# Designing an antibody Fv against a DUF2849 domain-containing protein

The target is a DUF2849 domain-containing protein from a Rhodospirillaceae bacterium: MKSPQVITANRLKDGDVVYLTPENKWSEKIDDAIVARSDEDIAAFMTIAKQAIKDLEIIDPYEFDVEHSGKELKPISMREIIRAAGPTIRRDLGKQARNE

The starting heavy and light chains, each numbered sequentially, are: VH: QVHLEESGGGLVKPGGSLRLSCVASGFTFSDYVMSWIRQAPGKGLEWLSYISSSGNTISNADSMKGRFTISRDNARSSLYLQVHSLRVEDTAVYYCARIYFDESLEEYYFDHWGQGTLVTVSS VL: QSALTQPPSASGTPGQRVTISCSGSSSNIDGRRVHWYQQLPGTAPKLLIYSDNNRPSGVPDRFSGSRSGTSASLAISGLRSEDEADYYCAALSLLPVRFVFGTGTKVTVL

The two are predicted to dock like this:
């Protein structure tokens, strides 16, 4: 695997963007995400995501590339940067990254 | 054969409480999302709540907020609904149901139902 | 957003075809599949049709379903006296998740 990846989805109860954690839970904070470093990691985490779909917890799970910025995880793509900031990227309109 | 059996209904005064139970057999209970649905006499079906296979994810209809609590005990293959502050309008048959997930269509439906347990709220 | 709309009743004589409509809106059945439940008198509901047009094992092929846009239909061909029951459509509404039932249709066999 060329770069580290995380698993994202949408939570069914509120539609929020969420990320798979080491505790097999789903967090609004990308920095809580478990990092996959191999294809075997992705396969295991996607199996957990499939169970979460079956459990009516999430929809539309997928992996995407991240990089480390110190302790923080930063998406490589602009789409995923926007998703990680929540419904608004401006701090005066929404605070998902701040409130978690 | 999948079987769901509700119990714990009965006659109760307004403001009272009951604990409804549903015992499952014939399938691996811990693999399934479970749900409560009710039906007032002569009325239609009303979805109340579901609980994920592990018990970690719960979703409730707005009509349940603050008065009803869903839970499960996977070791006992049992689903529960704790009902508090009962009102006359809560009089209904309460059904336990299993939610089946159709992976190919990402669809969910109630593939098996119990016989129901009657809750009557009356002075 | 509470319920899918069904006619309160439908009737036919043995051997006839009876159809039951289920009307929703863009907020409940648009983009989602419709399921049908049969409730025989004095019994619990049972799954009759799932995901618009699929029959579970044990359901006769005279029961069929279809969906177009925000409307769904259940058809009973070759109507029999044992088909006298209440019929409910249902759908999953997402984001936030809710299960929504139709208002119910009582089928009478004349």
């Amino acid at each position: 695997m060329k770069s580290p990846q995380v698993i994202t989805a949408n939570r069914l109860k509120d539609g929020d963007v969420v990320y798979l954690t080491p505790e097999n839970k789903w967090s609004e904070k990308i920095d809580d995400a478990i990092v996959a470093r191999s294809d075997e990691d992705i396969a295991a985490f996607m199996t957990i995501a499939k169970q979460a779909i079956k459990d009516l917890e999430i929809i539309d799970p997928y992996e995407f590339d991240v990089e480390h910025s110190g302790k923080e995880l930063k998406p490589i793509s602009m789409r995923e940067i926007i998703r990680a900031a929540g419904p608004t990227i401006r701090r005066d309109l929404g605070k998902q990254a701040r409130n978690e | 054969q999948v079987h769901l059996e509700e119990s714990g209904g009965g006659l109760v005064k307004p403001g009272g409480s009951l604990r409804l139970s549903c015992v499952a057999s014939g399938f691996t209970f811990s693999d399934y999302v479970m749900s409560w649905i009710r039906q007032a006499p002569g009325k239609g079906l009303e979805w109340l709540s579901y609980i994920s296979s592990s018990g970690n994810t719960i979703s409730n209809a707005d009509s349940m907020k603050g008065r009803f609590t869903i839970s499960r005990d996977n070791a006992r293959s049992s689903l529960y609904l704790q009902v508090h502050s009962l009102r006359v309008e809560d009089t209904a048959v309460y059904y336990c149901a299993r939610i089946y997930f159709d992976e190919s269509l990402e669809e969910y439906y109630f593939d098996h139902w119990g016989q129901g347990t009657l809750v009557t709220v009356s002075s | 957003q509470s319920a899918l709309t069904q006619p309160p009743s439908a009737s036919g004589t043995p051997g006839q075809r009876v159809t039951i409509s289920c009307s929703g809106s863009s907020s409940n059945i648009d983009g989602r599949r419709v399921h049908w439940y049969q409730q025989l008198p004095g019994t619990a509901p049972k799954l009759l049709i799932y995901s618009d047009n699929n029959r579970p094992s044990g359901v006769p092929d005279r029961f069929s379903g279809s969906r177009s846009g925000t409307s769904a239909s259940l058809a009973i061909s070759g109507l029999r006296s044992e088909d006298e029951a209440d019929y409910y459509c249902a759908a999953l509404s997402l984001l936030p998740v809710r299960f929504v039932f139709g208002t119910g249709t009582k089928v009478t066999v004349l």

All structures and changes in binding here are computed predictions, not measurements.

## 1. Heavy V33R

Is heavy V33R expected to enhance affinity or reduce it? It is expected to reduce it greatly. Heavy Val33, in CDR-H1, rests against the target's Asp55, at the end of a helix. Arginine might seem a natural partner for aspartate, but the variant cannot be placed reliably on the target. Perhaps a long side chain lacks room here.

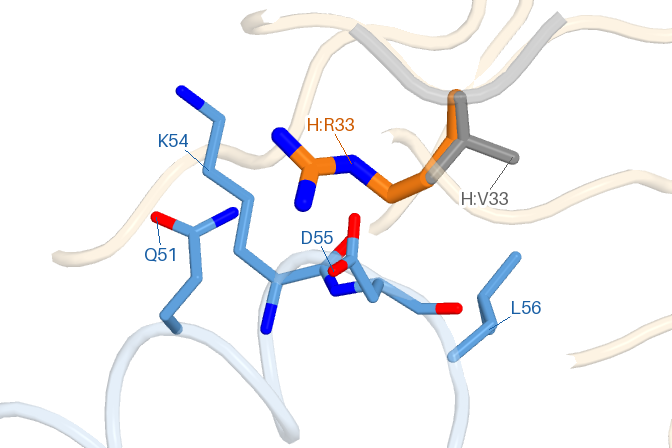
Heavy V33R overlaid on the earlier pose near target Asp55 and Leu56, with the old side chain gray, the new one orange and target residues blue. The close-ups each come from a single predicted structure, whose polar contacts are dashed; some don't hold up in repeat predictions, and the text doesn't count them.

## 2. Heavy V33Y and light L95Y

In the model, do heavy V33Y and light L95Y tighten or loosen the complex? They loosen it greatly, leaving the binding geometry uncertain. One ring replaces the valine beside target Asp55. The other replaces a CDR-L3 leucine that only grazes target Arg11, Leu12 and Gly15. This design alone cannot tell us which is responsible.

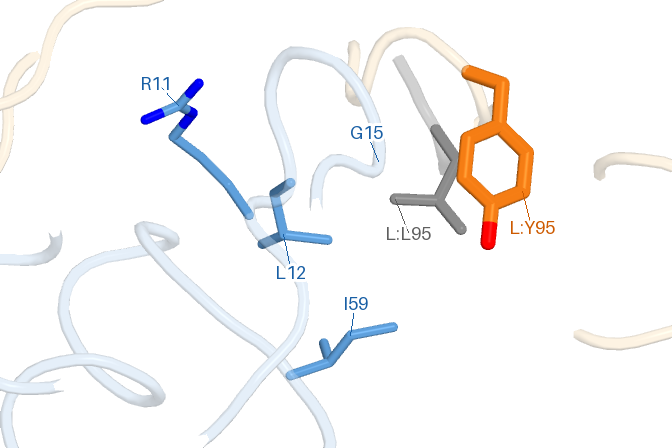
Light L95Y overlaid on the earlier pose near target Arg11, Leu12 and Gly15.

## 3. Heavy F101G and Y108L

Is the antibody predicted to be a worse binder after heavy F101G and Y108L? Yes, far worse, with no dependable pose. Both CDR-H3 rings lie against the target's helical Ile53 and Lys54. Heavy Tyr108 also reaches target Leu56 and hydrogen-bonds to the Ile53 backbone. Either lost ring could matter.

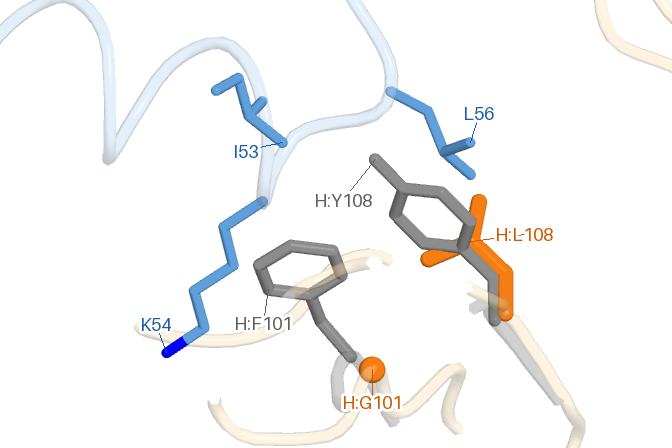
Heavy F101G and Y108L overlaid on the earlier pose near target Ile53, Lys54 and Leu56.

## 4. Heavy Y50E

Does heavy Y50E give better predicted affinity than the running best has? No, much poorer. Heavy Tyr50, in CDR-H2, leans on target Leu56 and hydrogen-bonds to its backbone. With glutamate, no trustworthy pose emerges. A plausible reading is that a charged group makes a poor substitute for a ring beside this hydrophobic residue.

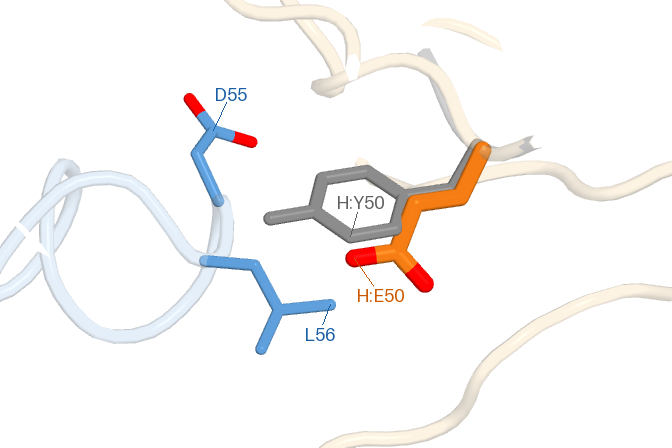
Heavy Y50E overlaid on the earlier pose near target Asp55 and Leu56.

## 5. Heavy F101G

Weaker or stronger: the modelled binding with heavy F101G alone? Neither, so the starting design remains the running best. Where phenylalanine covered target Ile53 and Lys54, glycine merely brushes Lys54, and heavy Ser52 loses touch with Asp55. Other contacts may compensate: heavy Glu103 settles against target Lys50 and Ile53, and heavy Val33 reaches Leu56. This ring appears dispensable, which points to Y108L in design 3.

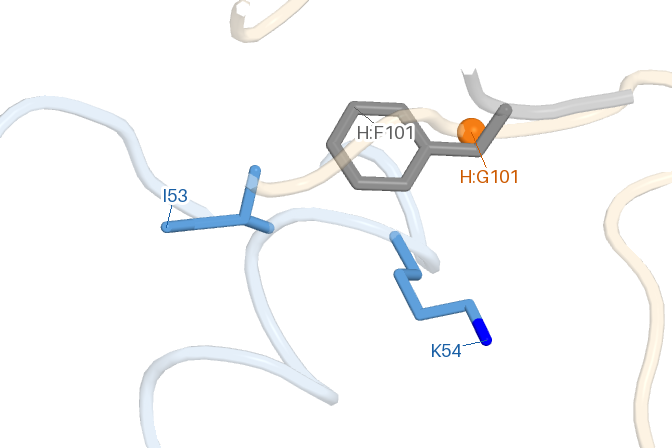
Heavy F101G beside target Ile53 and Lys54.

## 6. Heavy Y108A

Would the heavy Y108A variant be expected to bind better or worse than the running best? Far worse, and its placement is unresolved. Alanine can neither span target Ile53, Lys54 and Leu56 nor offer a hydroxyl to the Ile53 backbone. Two rings on the same loop can evidently differ greatly in importance.

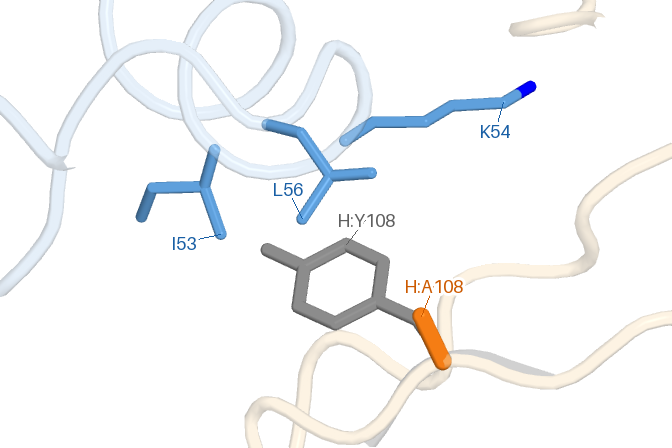
Heavy Y108A overlaid on the earlier pose near target Ile53, Lys54 and Leu56.

## 7. Heavy F101L and Y108P

Are heavy F101L and Y108P expected to enhance affinity or reduce it? They are expected to reduce it sharply, and no clear pose remains. Leucine keeps position 101 hydrophobic, while proline removes the tyrosine's hydrogen-bonding hydroxyl and constrains the loop. Since position 101 tolerates glycine, Y108P is the likelier cause, though it is not tested alone.

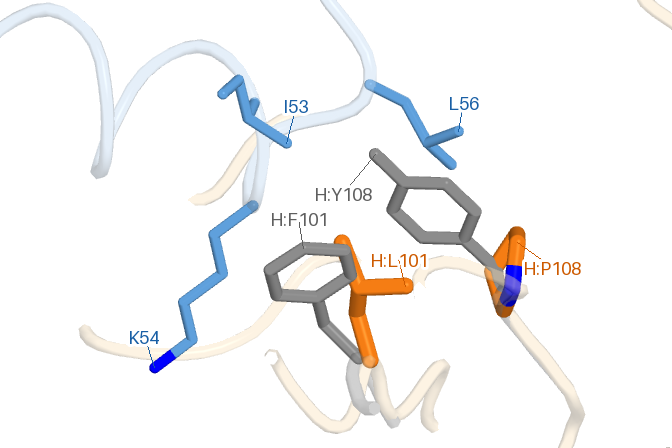
Heavy F101L and Y108P overlaid on the earlier pose near target Ile53, Lys54 and Leu56.

## 8. Heavy Y50N and Y108I

In the model, do heavy Y50N and Y108I tighten or loosen the complex? They loosen it severely, and the antibody finds no convincing position. Both tyrosines touch target Leu56 and hydrogen-bond to the target's backbone. Asparagine is polar but short, and isoleucine is hydrophobic but has no hydroxyl, so each preserves only part of tyrosine's chemistry. Their effects cannot be separated.

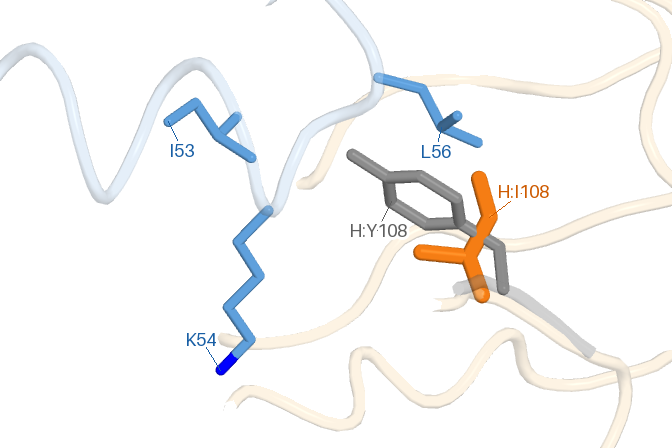
Heavy Y108I overlaid on the earlier pose near target Ile53, Lys54 and Leu56.

## 9. Heavy V33T and Y108L

Is the antibody predicted to be a worse binder after heavy V33T and Y108L? Yes, by a wide margin, and its pose is in doubt. Threonine keeps valine's shape beside target Asp55 while adding a hydroxyl. But leucine again displaces the tyrosine bonded to the Ile53 backbone, so we learn little about threonine.

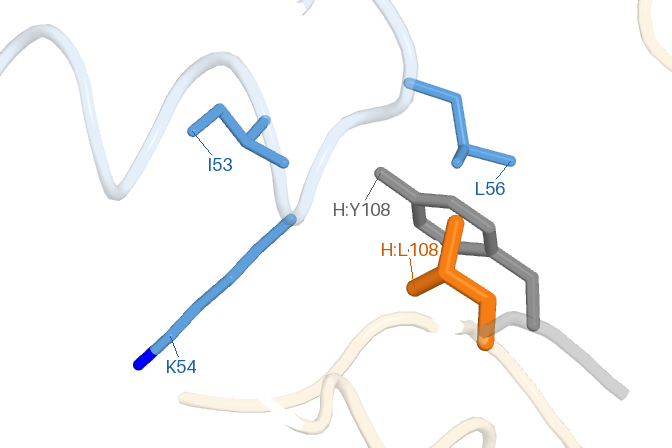
Heavy Y108L beside target Ile53, Lys54 and Leu56.

## 10. Heavy S53N

Does heavy S53N give better predicted affinity than the running best has? No, much poorer. Heavy Ser53, in CDR-H2, hydrogen-bonds to target Asp55 through both its backbone and its side chain. Asparagine presses against Asp55 and keeps the side-chain bond, but loses the backbone one. Heavy Tyr108 also parts from target Lys54, while heavy Val33 gains Leu56. Serine's small size may be what lets this loop fit the aspartate well.

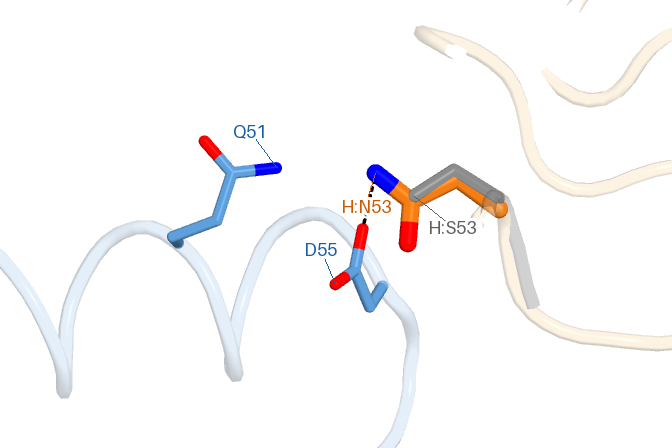
Heavy S53N near target Gln51 and Asp55, with the old binder overlaid on the new pose.

## 11. Heavy Y108L

Weaker or stronger: the modelled binding with heavy Y108L alone? Much weaker, without a credible pose. This change is therefore enough to account for designs 3 and 9. Hydrophobic bulk alone does not seem to satisfy target Ile53, Lys54 and Leu56. The site probably needs tyrosine's flat ring, its hydrogen bond, or both.

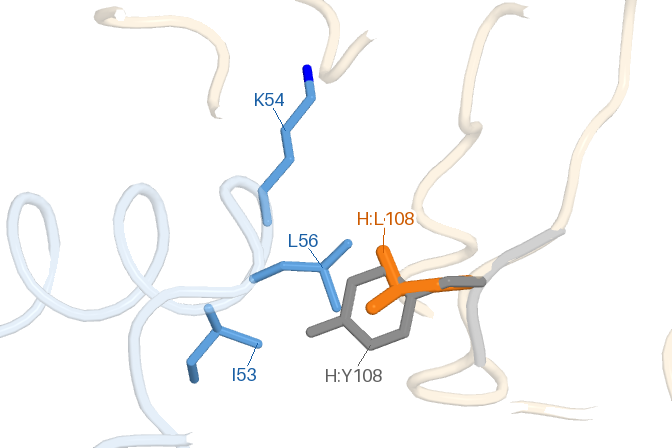
Heavy Y108L overlaid on the earlier pose near target Ile53, Lys54 and Leu56.

## 12. Light L95Y

Would the light L95Y variant be expected to bind better or worse than the running best? Better, and it becomes the new running best. Leucine only skimmed target Arg11, Leu12 and Gly15, whereas tyrosine lies against Asp14 and Gly15. Glycine has no side chain, so it plausibly leaves an exposed backbone surface that suits a flat ring. This also implicates heavy V33Y in design 2.

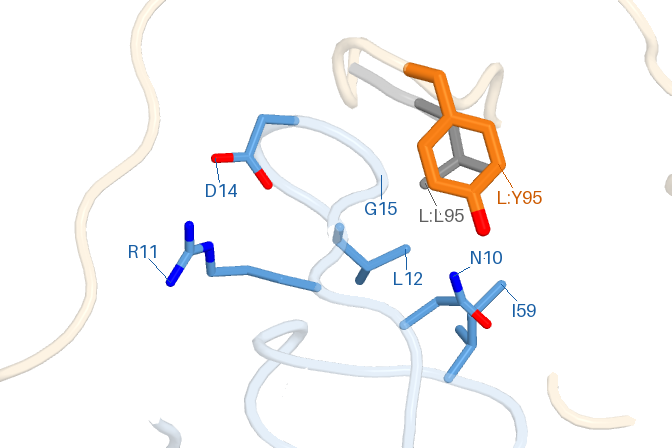
Light L95Y beside target Arg11, Leu12, Asp14 and Gly15.

## 13. Heavy S53W

With light Tyr95 carried forward, is heavy S53W expected to enhance affinity or reduce it? It is expected to reduce it. Tryptophan keeps both the backbone and side-chain hydrogen bonds to target Asp55 and adds close contact with it, while light Tyr95 reaches target Ile89. These contacts do not explain the decline, although both replacements for this serine are larger and both fare worse.

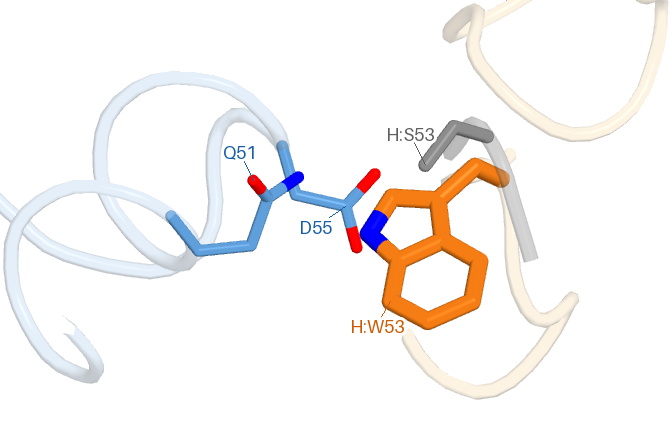
Heavy S53W beside target Gln51 and Asp55.

## 14. Heavy Y108K and light F99L

In the model, do heavy Y108K and light F99L tighten or loosen the complex? They loosen it drastically, leaving no well-defined arrangement. Light Phe99, in CDR-L3, touches target Leu56, as does heavy Tyr108. That leucine thus loses a ring from each chain, and one is replaced by a charged side chain. Earlier results suggest Y108K could suffice, so the effect of F99L stays unknown.

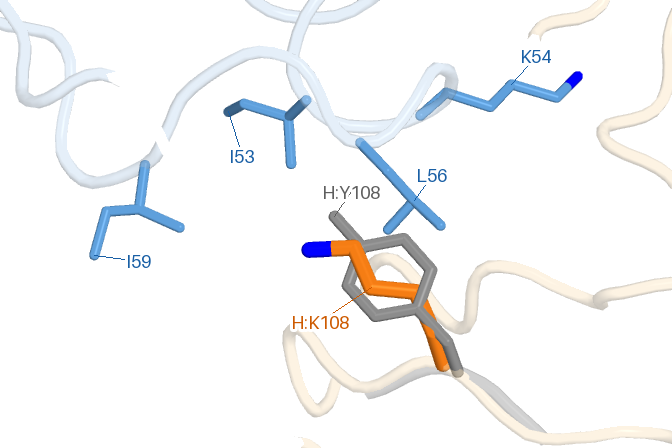
Heavy Y108K beside target Ile53, Lys54, Leu56 and Ile59.

## 15. Heavy S52K

Is the antibody predicted to be a worse binder after heavy S52K? Yes, it is worse. Heavy Ser52, in CDR-H2, sits against target Asp55. Lysine keeps that contact and forms a salt bridge with Glu57, but the pose shifts. Heavy Val33 gains target Leu56, heavy Ser53 bonds to Gln51, and light Tyr95 gains Lys13 while leaving Gly15. Heavy Ile99 loses Leu56, and heavy Tyr50 loses its bond to that residue's backbone. The rearrangement seems to cost more than the salt bridge repays.

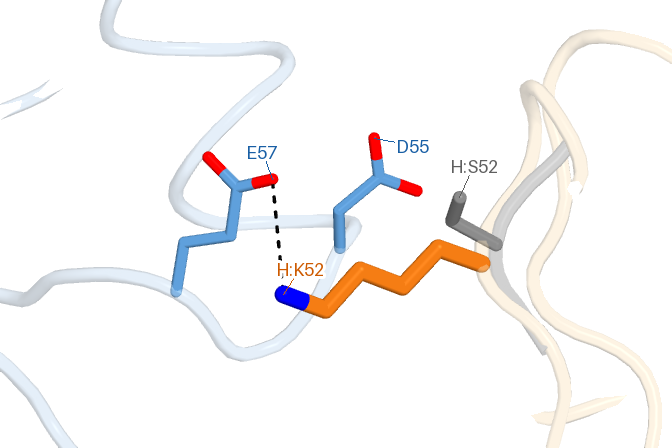
Heavy S52K beside target Asp55 and Glu57.

## 16. Heavy E103Y and light Y95I

Do heavy E103Y and light Y95I give better predicted affinity than the running best has? No, poorer. In CDR-H3, a glutamate that just reaches target Lys50 becomes a tyrosine resting on Lys54. In CDR-L3, isoleucine gives up the ring's hold on target Asp14 and Gly15 and makes no lasting contact. That loss is a plausible cause given design 12, but neither change is isolated.

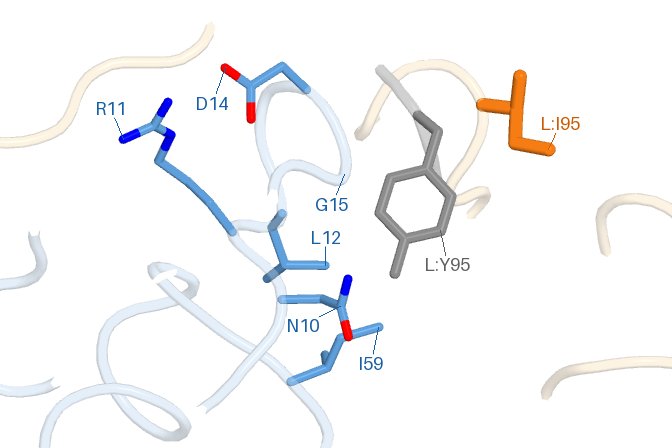
Light Y95I near target Leu12, Asp14 and Gly15.

## 17. Heavy Y108L with light Tyr95 in place

Weaker or stronger: the modelled binding when heavy Y108L is added to the running best? Much weaker, and the pose is again unreliable. Light Tyr95 meets a different stretch of the target, and apparently cannot make up for what heavy Tyr108 provides at Ile53, Lys54 and Leu56.

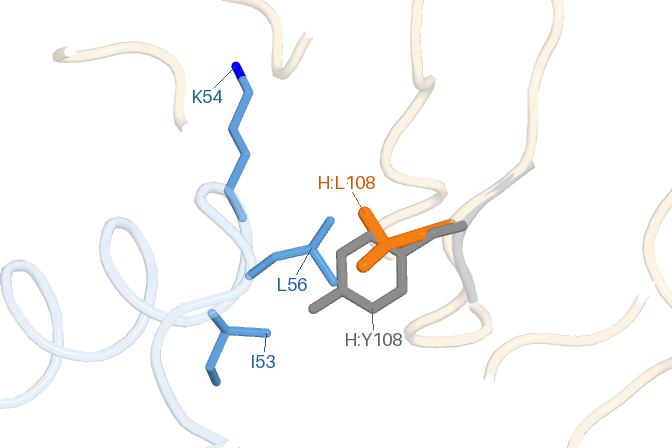
Heavy Y108L overlaid on the earlier pose near target Ile53, Lys54 and Leu56.

## 18. Heavy F101P and light Y95W

Would the variant with heavy F101P and light Y95W be expected to bind better or worse than the running best? Better, and both changes are kept. Tryptophan retains target Asp14 and Gly15, extends to Asn10, Leu12 and Ile59, and hydrogen-bonds to the backbone of Arg11 and Leu12. Proline keeps target Lys54 but lets go of Ile53.

Elsewhere, heavy Ile58 forms a hydrogen bond from its backbone to target Lys13, heavy Val33 reaches Leu56, and heavy Glu103 meets Lys54. Heavy Tyr50 loses its hydrogen bond, heavy Ser52 leaves Asp55, and heavy Tyr108 leaves Lys54. Tryptophan's broad surface makes it the likelier source of the gain, but proline may contribute, and neither is tested alone.

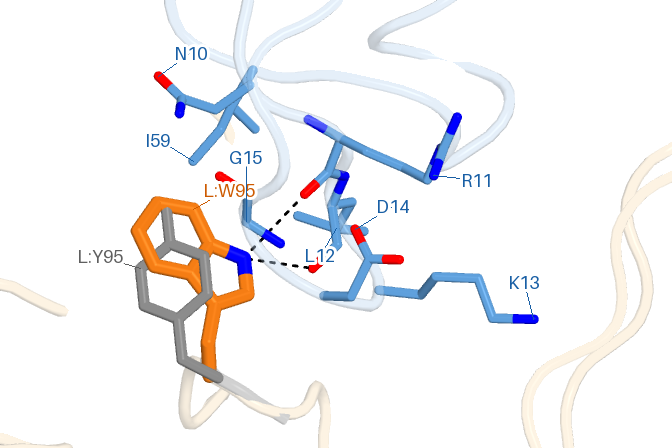
Light Y95W near target Asn10, Arg11, Leu12, Asp14, Gly15 and Ile59, with the old binder overlaid on the new pose.

## What this target wants from a binder

The best design overall is design 18, which differs from the start by heavy F101P and light L95W. It is predicted to bind far better than the start, with a confidently modelled interface.

Its sequences are: VH: QVHLEESGGGLVKPGGSLRLSCVASGFTFSDYVMSWIRQAPGKGLEWLSYISSSGNTISNADSMKGRFTISRDNARSSLYLQVHSLRVEDTAVYYCARIYPDESLEEYYFDHWGQGTLVTVSS VL: QSALTQPPSASGTPGQRVTISCSGSSSNIDGRRVHWYQQLPGTAPKLLIYSDNNRPSGVPDRFSGSRSGTSASLAISGLRSEDEADYYCAALSLWPVRFVFGTGTKVTVL

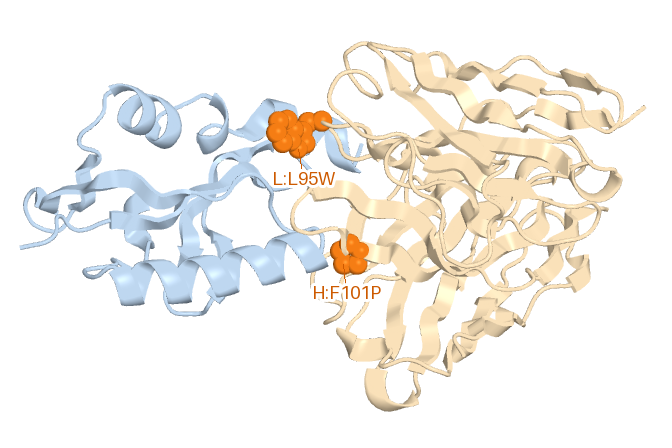
The whole final complex, with the target pale blue, the binder pale orange and side chains that differ from the start as orange spheres.

Around target Ile53 and Leu56, the predictions favor aromatic and hydrophobic cover. Heavy Tyr108, which also bonds to the Ile53 backbone, has the strongest support, since every design replacing it fares far worse. Heavy Tyr50 is worth keeping too. Heavy Ile99 and light Phe99 complete the cover of Leu56, though their individual importance is untested.

Around target Asp55, the predictions favor small side chains: valine at heavy 33 and serine at heavy 52 and 53, the last supplying hydrogen bonds. Along target Asn10 to Gly15, they favor a large aromatic at light 95, with tryptophan in the best design, while light Leu94 and Val97 rest against Leu12. Heavy 101 is more forgiving and needs no aromatic ring.

The predictions argue against trading the heavy-chain tyrosines at 50 and 108 for smaller or charged residues, crowding Asp55, or adding a long positive side chain merely because an acidic target residue lies nearby.